A serine on a helix is the residue to watch at this site, since it is the kind of serine to which carrier proteins attach their phosphopantetheine arm. The target is a carrier domain-containing protein from Alteromonas, and the binder is a nanobody. Every structure and every outcome below is computed by a structure prediction model; no assay has measured any of it. Both chains are numbered sequentially from their first residue, so the nanobody numbers follow no antibody scheme.

Target sequence: MSLSHITQFIVEYIEENTSEAAPSIDATTEFATSGILDSFAILNLIITLESEFEIKFSIDELSDESIRTVGPLAKLVHAKRGDS

Starting nanobody: QVQLVESGGGLVQAGGSLRLSCAASGFTLSDYTVAWYRQAPGKEREWVAAISSGGGSTKYADSVKGRFTISRDNAKNTVYLQMNSLKPEDTAVYYCYVLSDESYWGQGTQVTVSA

The predicted pose of the binder on its target:
């Protein structure tokens, strides 16, 4: 599963789960602090990624600010999947 | 000072029940989504349940669906996890987690389910 596929999955999730017309969503989008997703939608994104990509986020990873930005989150998912 | 304090853990026989509490101080818990996570010895932490701000939406892991109920009492600034029909595989440290601009975790409360 490529990094670009994971990134697109996250972008599409945000586009479908935002309550307002969103600006362009890309790897730099800070979806928590911008208000694009509410906290339940953000948690659901995390849970969905664990299920879809068969990974588990650690407590430290969940506490990291980087999981609230599209690009860094996609990179973390890709790294936890390993080679594919 | 922002704090999350879990309580209500303990030793219980299989088939029993426990109610966990996650009490917040230093902020208003009703503004935030709250989740319960658990970690068994030698295993990775796993999500258990979540409740939206205001309590309008809940979600459960398949392994606990129908047995566990998450709820909130905003007057007490507290979220609960009612755990029924407990199994030995539910043995873990249970943590509450608040997703906000910064992540907040409680210290954990031990739940041990004996056969």
């Amino acid at each position: 599963m490529s990094l670009s596929h994971i990134t697109q999955f996250i972008v599409e999730y945000i586009e479908e789960n935002t309550s307002e017309a969103a600006p362009s969503i890309d790897a730099t989008t800070e979806f928590a602090t911008s208000g694009i997703l509410d906290s339940f939608a953000i948690l659901n994104l995390i849970i969905t990624l664990e299920s879809e990509f068969e990974i588990k986020f650690s407590i430290d990873e969940l506490s990291d600010e980087s999981i609230r930005t599209v690009g860094p989150l996609a990179k973390l998912v890709h790294a936890k999947r390993g080679d594919s | 000072q922002v704090q999350l304090v879990e309580s209500g853990g303990g030793l219980v026989q299989a088939g029993g029940s426990l109610r966990l509490s996650c009490a917040a101080s230093g902020f208003t818990l009703s503004d935030y989504t709250v989740a319960w996570y658990r970690q068994a010895p030698g295993k990775e932490r796993e999500w258990v349940a979540a409740i939206s701000s205001g309590g309008g939406s809940t979600k459960y892991a398949d392994s606990v669906k129908g047995r566990f109920t998450i709820s909130r009492d905003n007057a007490k600034n507290t979220v609960y996890l009612q755990m029924n029909s407990l199994k030995p595989e539910d043995t873990a440290v249970y943590y509450c987690y608040v997703l906000s601009d910064e992540s907040y975790w409680g210290q954990g409360t031990q739940v041990t389910v004996s056969a």

The serine is the target's S39, and F40 and L43 follow it on the helix. In the starting model, the nanobody's T33 (CDR1) reaches S39 while S52 and S57 (CDR2) rest on F40. From CDR3, L99 covers S39, I42 and L43, and Y97, S100 and S103 work around the target's L62, S63 and R68. Framework residues fill in the rest: Y37 against L62, E44 against K56, R45 against I59, W47 and K59 (CDR2) against I47, and W105 against I59 and L62 with a hydrogen bond to S63.

The first mutant combines T33W in CDR1 with S103F in CDR3. T33 hydrogen-bonds to S39 through both backbone and side chain, and its side chain also bonds to the backbone of F40 and touches L43. S103 sits on S63 and hydrogen-bonds to R68 and the backbone of L62. Think of this pair as a severe downgrade to predicted binding; the starting design remains the best design so far. The model settles on no reliable placement, so there are no new contacts to read. Tryptophan is probably too large for the space threonine occupies.

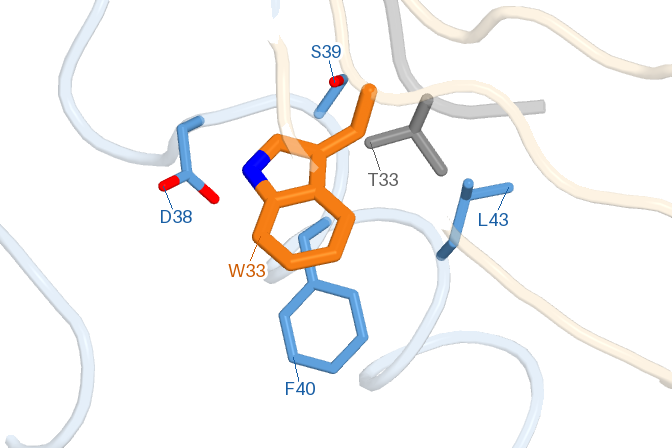
Close-up of T33W, with the old side chain in gray, the new one in orange and the target's D38, S39, F40 and L43 in blue. These views use one predicted model apiece and draw its polar contacts as dashes; the discussion ignores those that don't recur across predictions.

The next mutant makes two CDR3 edits, Y97T and L99G. Y97 hydrogen-bonds to R68 and to the backbone of L62, while L99 lies on S39, I42 and L43. Note: the pair is expected to weaken the complex with the target, and neither edit is kept. The model gives no trustworthy pose. Both edits remove bulk, and the likely cost is lost apolar cover, though the pair cannot say which edit matters more.

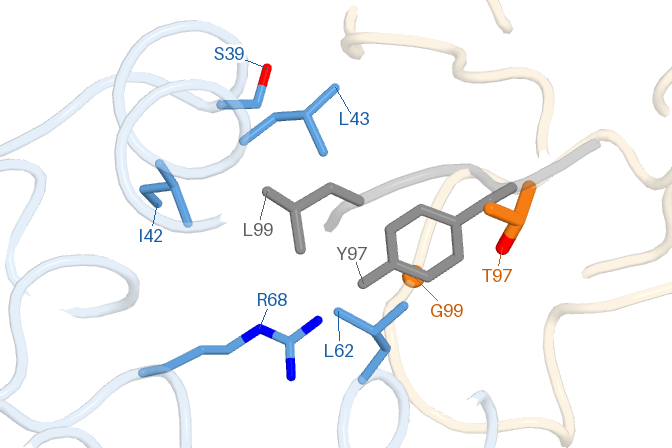
Close-up of L99G and Y97T, laid onto the earlier design's pose, with the target's S39, I42, L43, L62 and R68.

Another mutant joins S57D in CDR2 to L99I in CDR3. S57 rests on F40; L99 has the contacts just described. This mutant's affinity for the target is estimated to be lower than that of the best design so far, which stands. D57 still rests on F40, but I99 now touches I42 and R68, giving up S39 and L43. The poorer cover from I99 may contribute, as may a negative charge brought near the target's D38; the two edits are not separated.

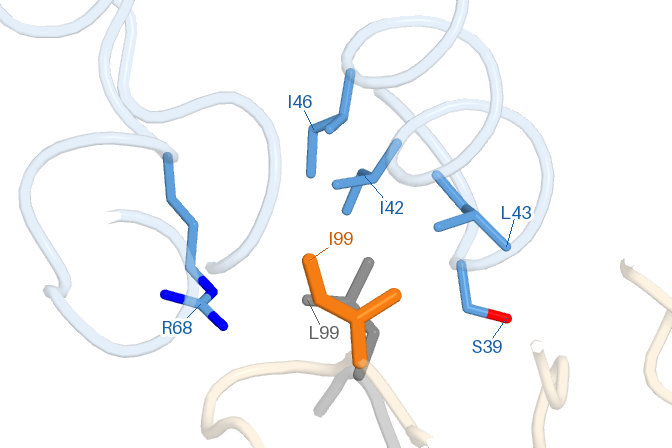
Close-up of L99I, with the target's S39, I42, L43, I46 and R68.

T33I and Y97R come next, in CDR1 and CDR3. The old threonine holds S39 and the backbone of F40, and the old tyrosine bonds to R68 and the backbone of L62. In this mutant, recognition of the target is predicted to be much poorer, and the edits are dropped. No dependable pose emerges. Isoleucine cannot replace threonine's side-chain hydrogen bonds, and arginine at 97 may repel R68; either could play a part.

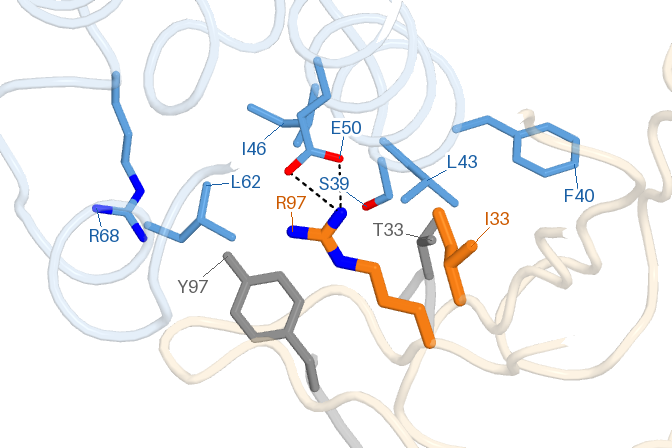
Close-up of T33I and Y97R, with the target's S39, F40, L43, I46, E50, L62 and R68.

T33I returns, this time with S103F. The residues replaced are the threonine on S39 and F40 and the serine that touches S63 and bonds to R68 and the backbone of L62. T33I with S103F / the target: strongly unfavorable, by prediction, so the best design so far is unchanged. Again the model cannot place the complex with confidence. The loss of threonine's polar side chain is a reasonable suspect, but the pairing leaves it unproven.

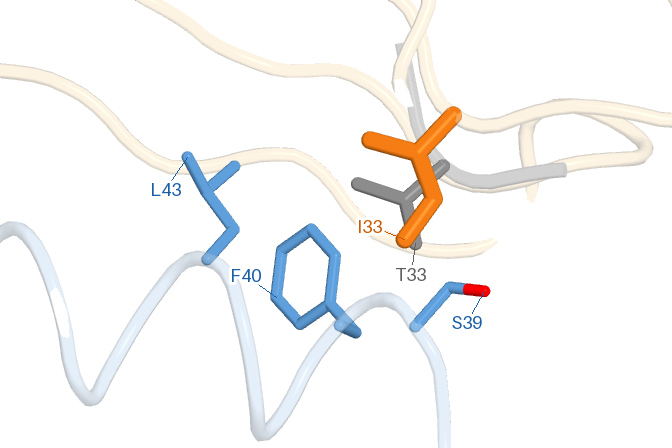
Close-up of T33I, with the target's S39, F40 and L43.

L99M is a single edit in CDR3, at the leucine that covers S39, I42 and L43. Think of it as a neutral edit for predicted binding; it is not carried forward. M99 keeps I42 and L43 but leaves S39. Elsewhere the model loses the T33 backbone hydrogen bond to S39 and the bonds from Y97 and S103 to the backbone of L62. The contacts alone would suggest a penalty, but methionine is also apolar and close to leucine in size, which may be why the edit is tolerated.

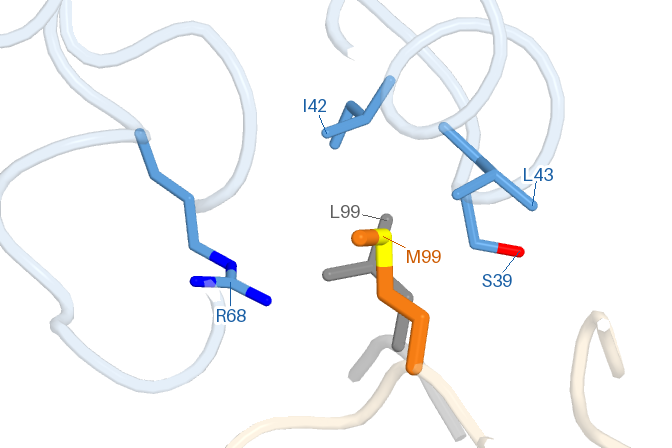
Close-up of L99M, with the target's S39, I42, L43 and R68.

E102Q, also in CDR3, changes a residue with no steady contact on the target. Note: this edit is expected to leave the complex with the target about unchanged, and the best design so far keeps its glutamate. Q102 only grazes R68, while L99 loses its contact with S39. With so little touching the target at this position before or after, a small effect is unsurprising.

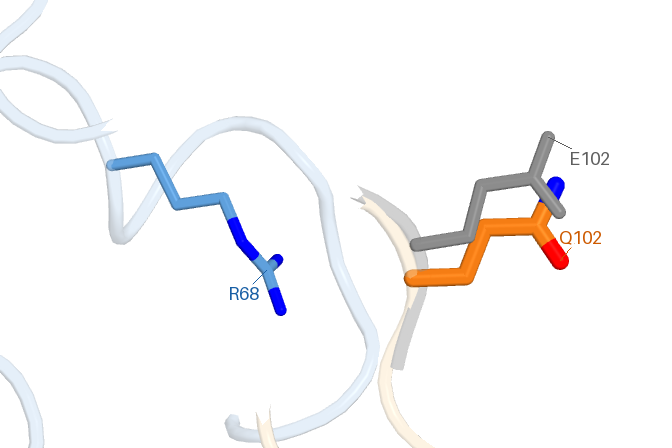
Close-up of E102Q, with the target's R68.

L99G now appears alone, taking the leucine off S39, I42 and L43. The mutant's affinity for the target is estimated to be lower than that of the best design so far, and the leucine stays. G99 makes only marginal contact with S39 and R68, although the nanobody's D101 picks up a contact with the target's T33. Here the edit is isolated: glycine has no side chain to cover the apolar I42 and L43, which probably accounts for the loss.

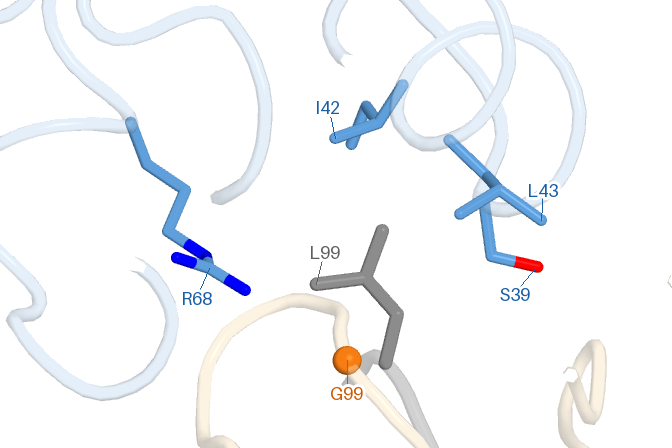
Close-up of L99G, with the target's S39, I42, L43 and R68.

Another double mutant pairs T33I with S103I. It removes the threonine bonded to S39 and the backbone of F40, and the serine at S63, R68 and the backbone of L62. In this mutant, recognition of the target is predicted to be much poorer, and neither edit is adopted. There is no pose firm enough to interpret. Isoleucine at 33 again lacks a polar group for S39, a likely but not isolated cause.

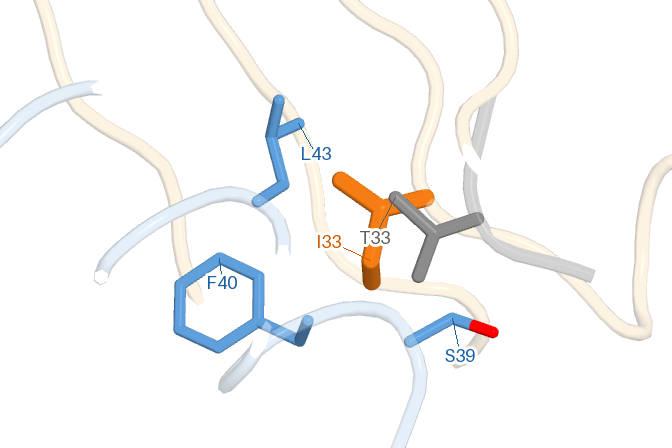
Close-up of T33I, with the target's S39, F40 and L43.

T33F tests that CDR1 position alone, replacing the threonine that bonds to S39 and the backbone of F40 and touches L43. T33F / the target: strongly unfavorable, by prediction, and threonine is retained. The model offers no pose it can stand behind. Phenylalanine is both larger than threonine and unable to form its side-chain hydrogen bonds, and either difference could explain the fall.

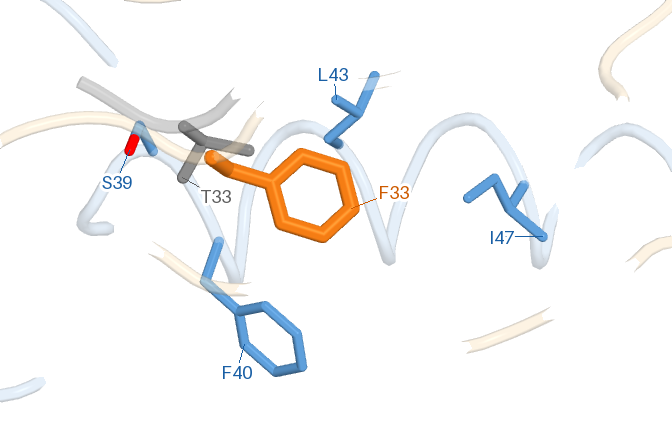
Close-up of T33F, with the target's S39, F40, L43 and I47.

L99A and S103G together trim CDR3. The leucine covers S39, I42 and L43; the serine touches S63 and bonds to R68 and the backbone of L62. Think of the pair as a downgrade to predicted binding, with the best design so far left as it was. The new interface cannot be read with any confidence. Alanine offers much less apolar surface than leucine, which probably hurts, but the share due to S103G is unknown.

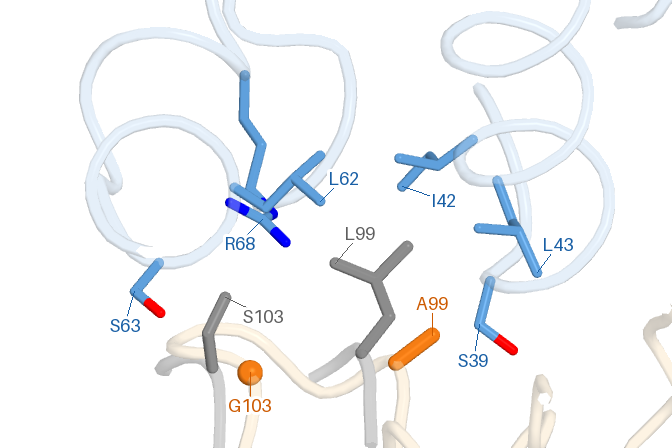
Close-up of L99A and S103G, with the target's S39, I42, L43, L62, S63 and R68.

S100D adds a negative charge in CDR3, where S100 makes a backbone hydrogen bond to R68. Note: the edit is expected to leave the complex with the target about unchanged, and it is not kept. D100 makes the same backbone bond. Because that contact does not depend on the side chain, a change of side chain plausibly matters little.

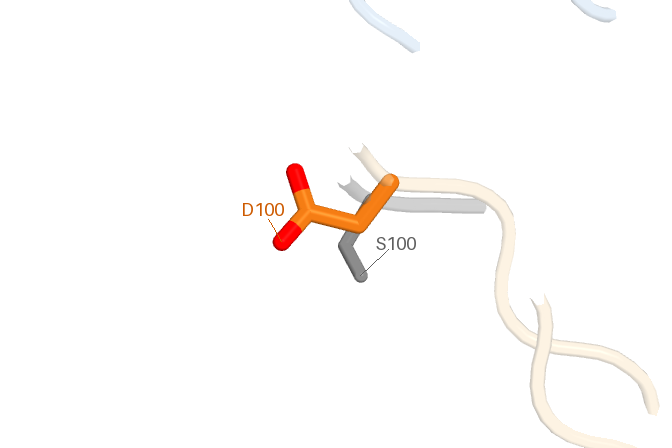
Close-up of S100D, with no target residue close enough to be drawn.

D101Y and S103D are the next CDR3 pair. D101 has no steady contact, whereas S103 touches S63 and bonds to R68 and the backbone of L62. The double mutant's affinity for the target is estimated to be lower than that of the best design so far, which remains in place. Y101 gains a hydrogen bond to the backbone of the target's A32 and touches its T33, but D103 merely skims S63. The bonds from Y97 to the backbone of L62 and from the S100 backbone to R68 also go. The new tyrosine contacts probably do not repay those losses.

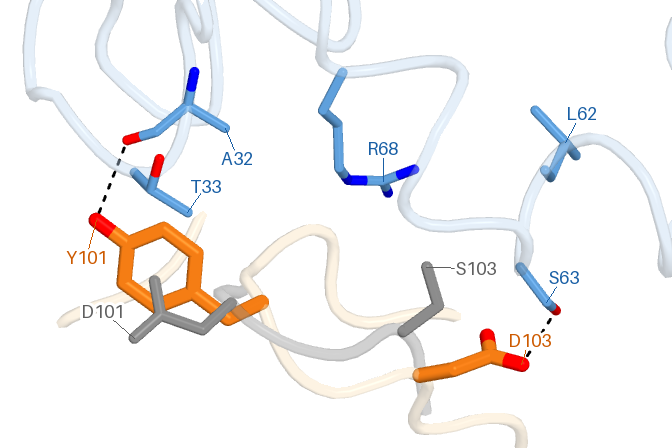
Close-up of S103D and D101Y, with the target's A32, T33, L62, S63 and R68.

S57R in CDR2 is joined by S103V in CDR3. S57 rests on F40, and S103 has the polar contacts already described. In this mutant, recognition of the target is predicted to be better, so both edits are carried forward. R57 stays on F40 and adds a salt bridge to D38. V103 keeps S63 but gives up the hydrogen bonds to R68 and the backbone of L62, and L99 loses S39. The new charge pair is a likely benefit, though the gain belongs to the two edits together.

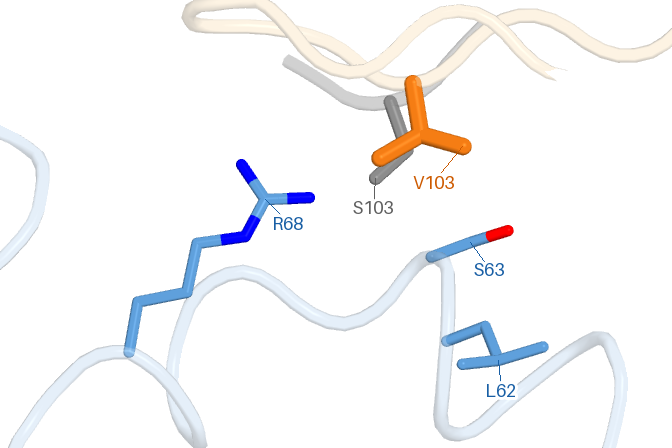
Close-up of S103V, with the target's L62, S63 and R68.

From this new base, Y97T is combined with V103A, both in CDR3. Y97 now bonds to the backbone of L62, and V103 touches S63. Y97T with V103A / the target: unfavorable, by prediction, so Y97 and V103 stay. T97 has no steady contact, while A103 still meets S63. The nanobody's A35 and A50 gain L43, but L99 loses I42. Losing the large aromatic at 97 is the more visible change, though the pair does not isolate it.

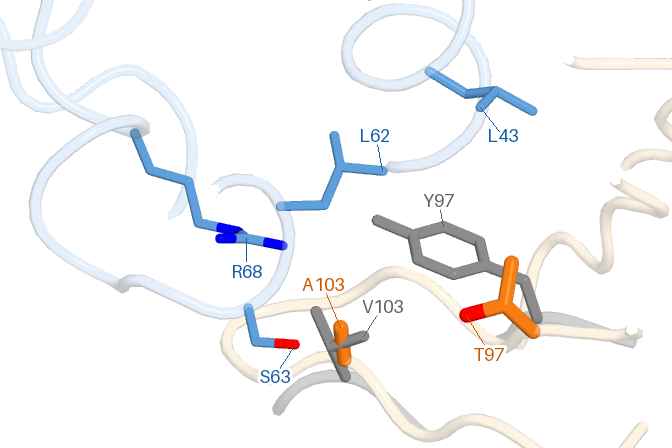
Close-up of V103A and Y97T, with the target's L43, L62, S63 and R68.

T58I in CDR2 and S100G in CDR3 are tried together. T58 lies at the edge of F40, and S100 makes its backbone hydrogen bond to R68. Think of the pair as an upgrade to predicted binding; both edits join the best design so far. Yet I58 is still only at the edge of F40, and G100 keeps the same backbone bond. The contacts do not explain the gain.

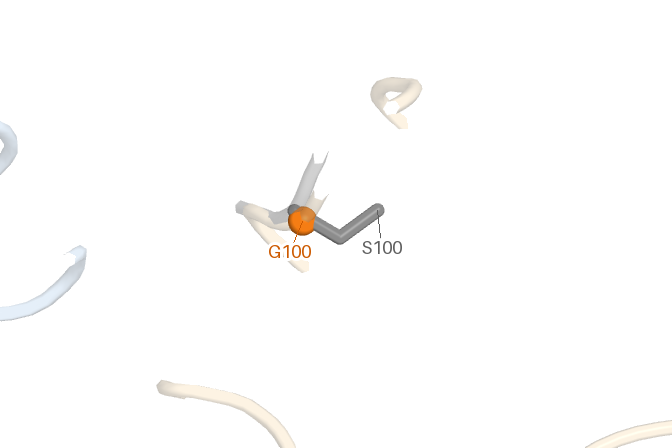
Close-up of S100G, with no target residue close enough to be drawn.

Y32S changes a CDR1 residue that has no steady contact with the target. Note: the edit is expected to strengthen the complex with the target, and it too is carried forward. S32 comes just within reach of S39, while the D101 backbone loses a hydrogen bond to R68. That exchange does not account for the improvement, although this time a single edit is responsible.

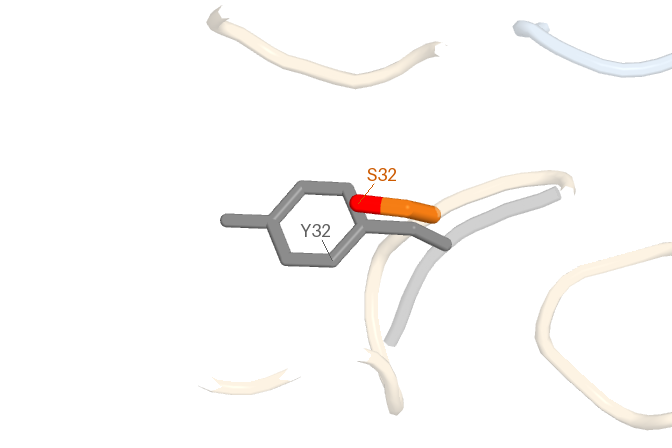
Close-up of Y32S, with no target residue close enough to be drawn.

A50G and S52Y are two CDR2 edits. A50 lies at the margin of F40 and L43, and S52 rests on F40. The mutant's affinity for the target is estimated to be far lower than that of the best design so far, and both edits are rejected. G50 keeps its marginal contacts, Y52 touches D38 as well as F40, and the nanobody's A35 gains L43. The listed contacts do not show the cause; tyrosine's extra bulk beside F40 is one possibility.

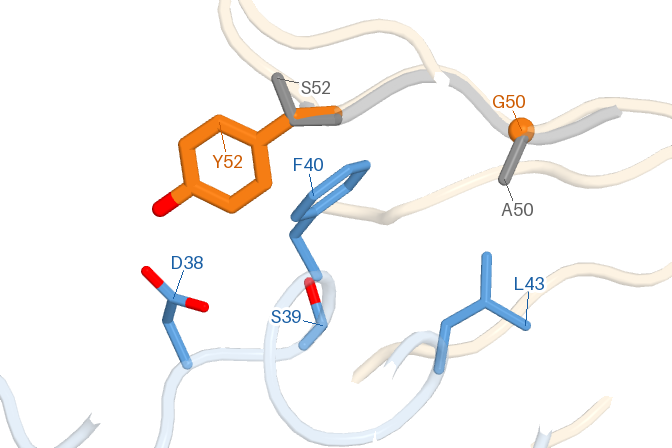
Close-up of S52Y and A50G, with the target's D38, S39, F40 and L43.

The overall best is therefore the start plus S57R, S103V, T58I, S100G and Y32S, and its predicted binding is far better than the start's.

Final nanobody: QVQLVESGGGLVQAGGSLRLSCAASGFTLSDSTVAWYRQAPGKEREWVAAISSGGGRIKYADSVKGRFTISRDNAKNTVYLQMNSLKPEDTAVYYCYVLGDEVYWGQGTQVTVSA

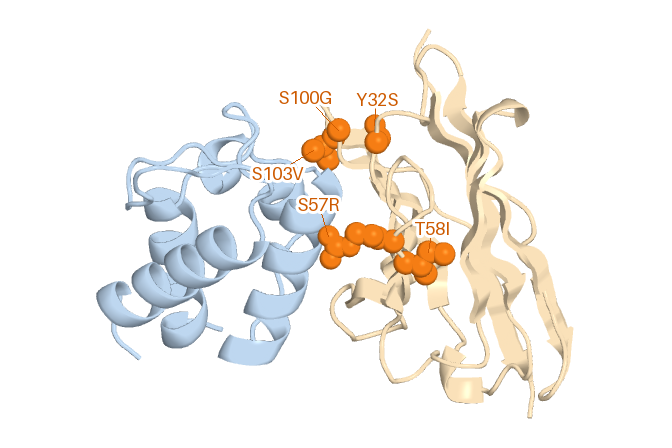
The whole final complex, with the target in pale blue, the binder in pale orange and the side chains that differ from the start as orange spheres.

The predictions favor a small, polar residue at 33, where threonine bonds to S39 and the backbone of F40. Phenylalanine alone is strongly disfavored there, and the mutants carrying tryptophan or isoleucine fare just as badly, though always with a second edit. At 99, the apolar I42 and L43 want a sizeable, flexible apolar side chain: leucine or methionine serves, glycine does not, and alanine and isoleucine look poor in pairs. Y97 is best kept, since every pair that replaces it does worse.

Beside F40, the predictions favor arginine at 57 over aspartate, though neither was tested alone. In the final model R57 still rests on F40, but its salt bridge to D38 is no longer seen, so that benefit is uncertain. Serine at 52 is the safer choice than tyrosine. At 103, valine against S63 belongs to the better designs, while the other replacements appear only in poorer pairs. Position 100 tolerates aspartate, and glycine there came with a gain shared with T58I. Serine at 32 helps for reasons the contacts leave open. E102 ends near the target's E65, a like-charge pairing worth watching, although E102Q brought no gain in the starting design. Above all, avoid bulk at 33 and lost apolar cover at 99.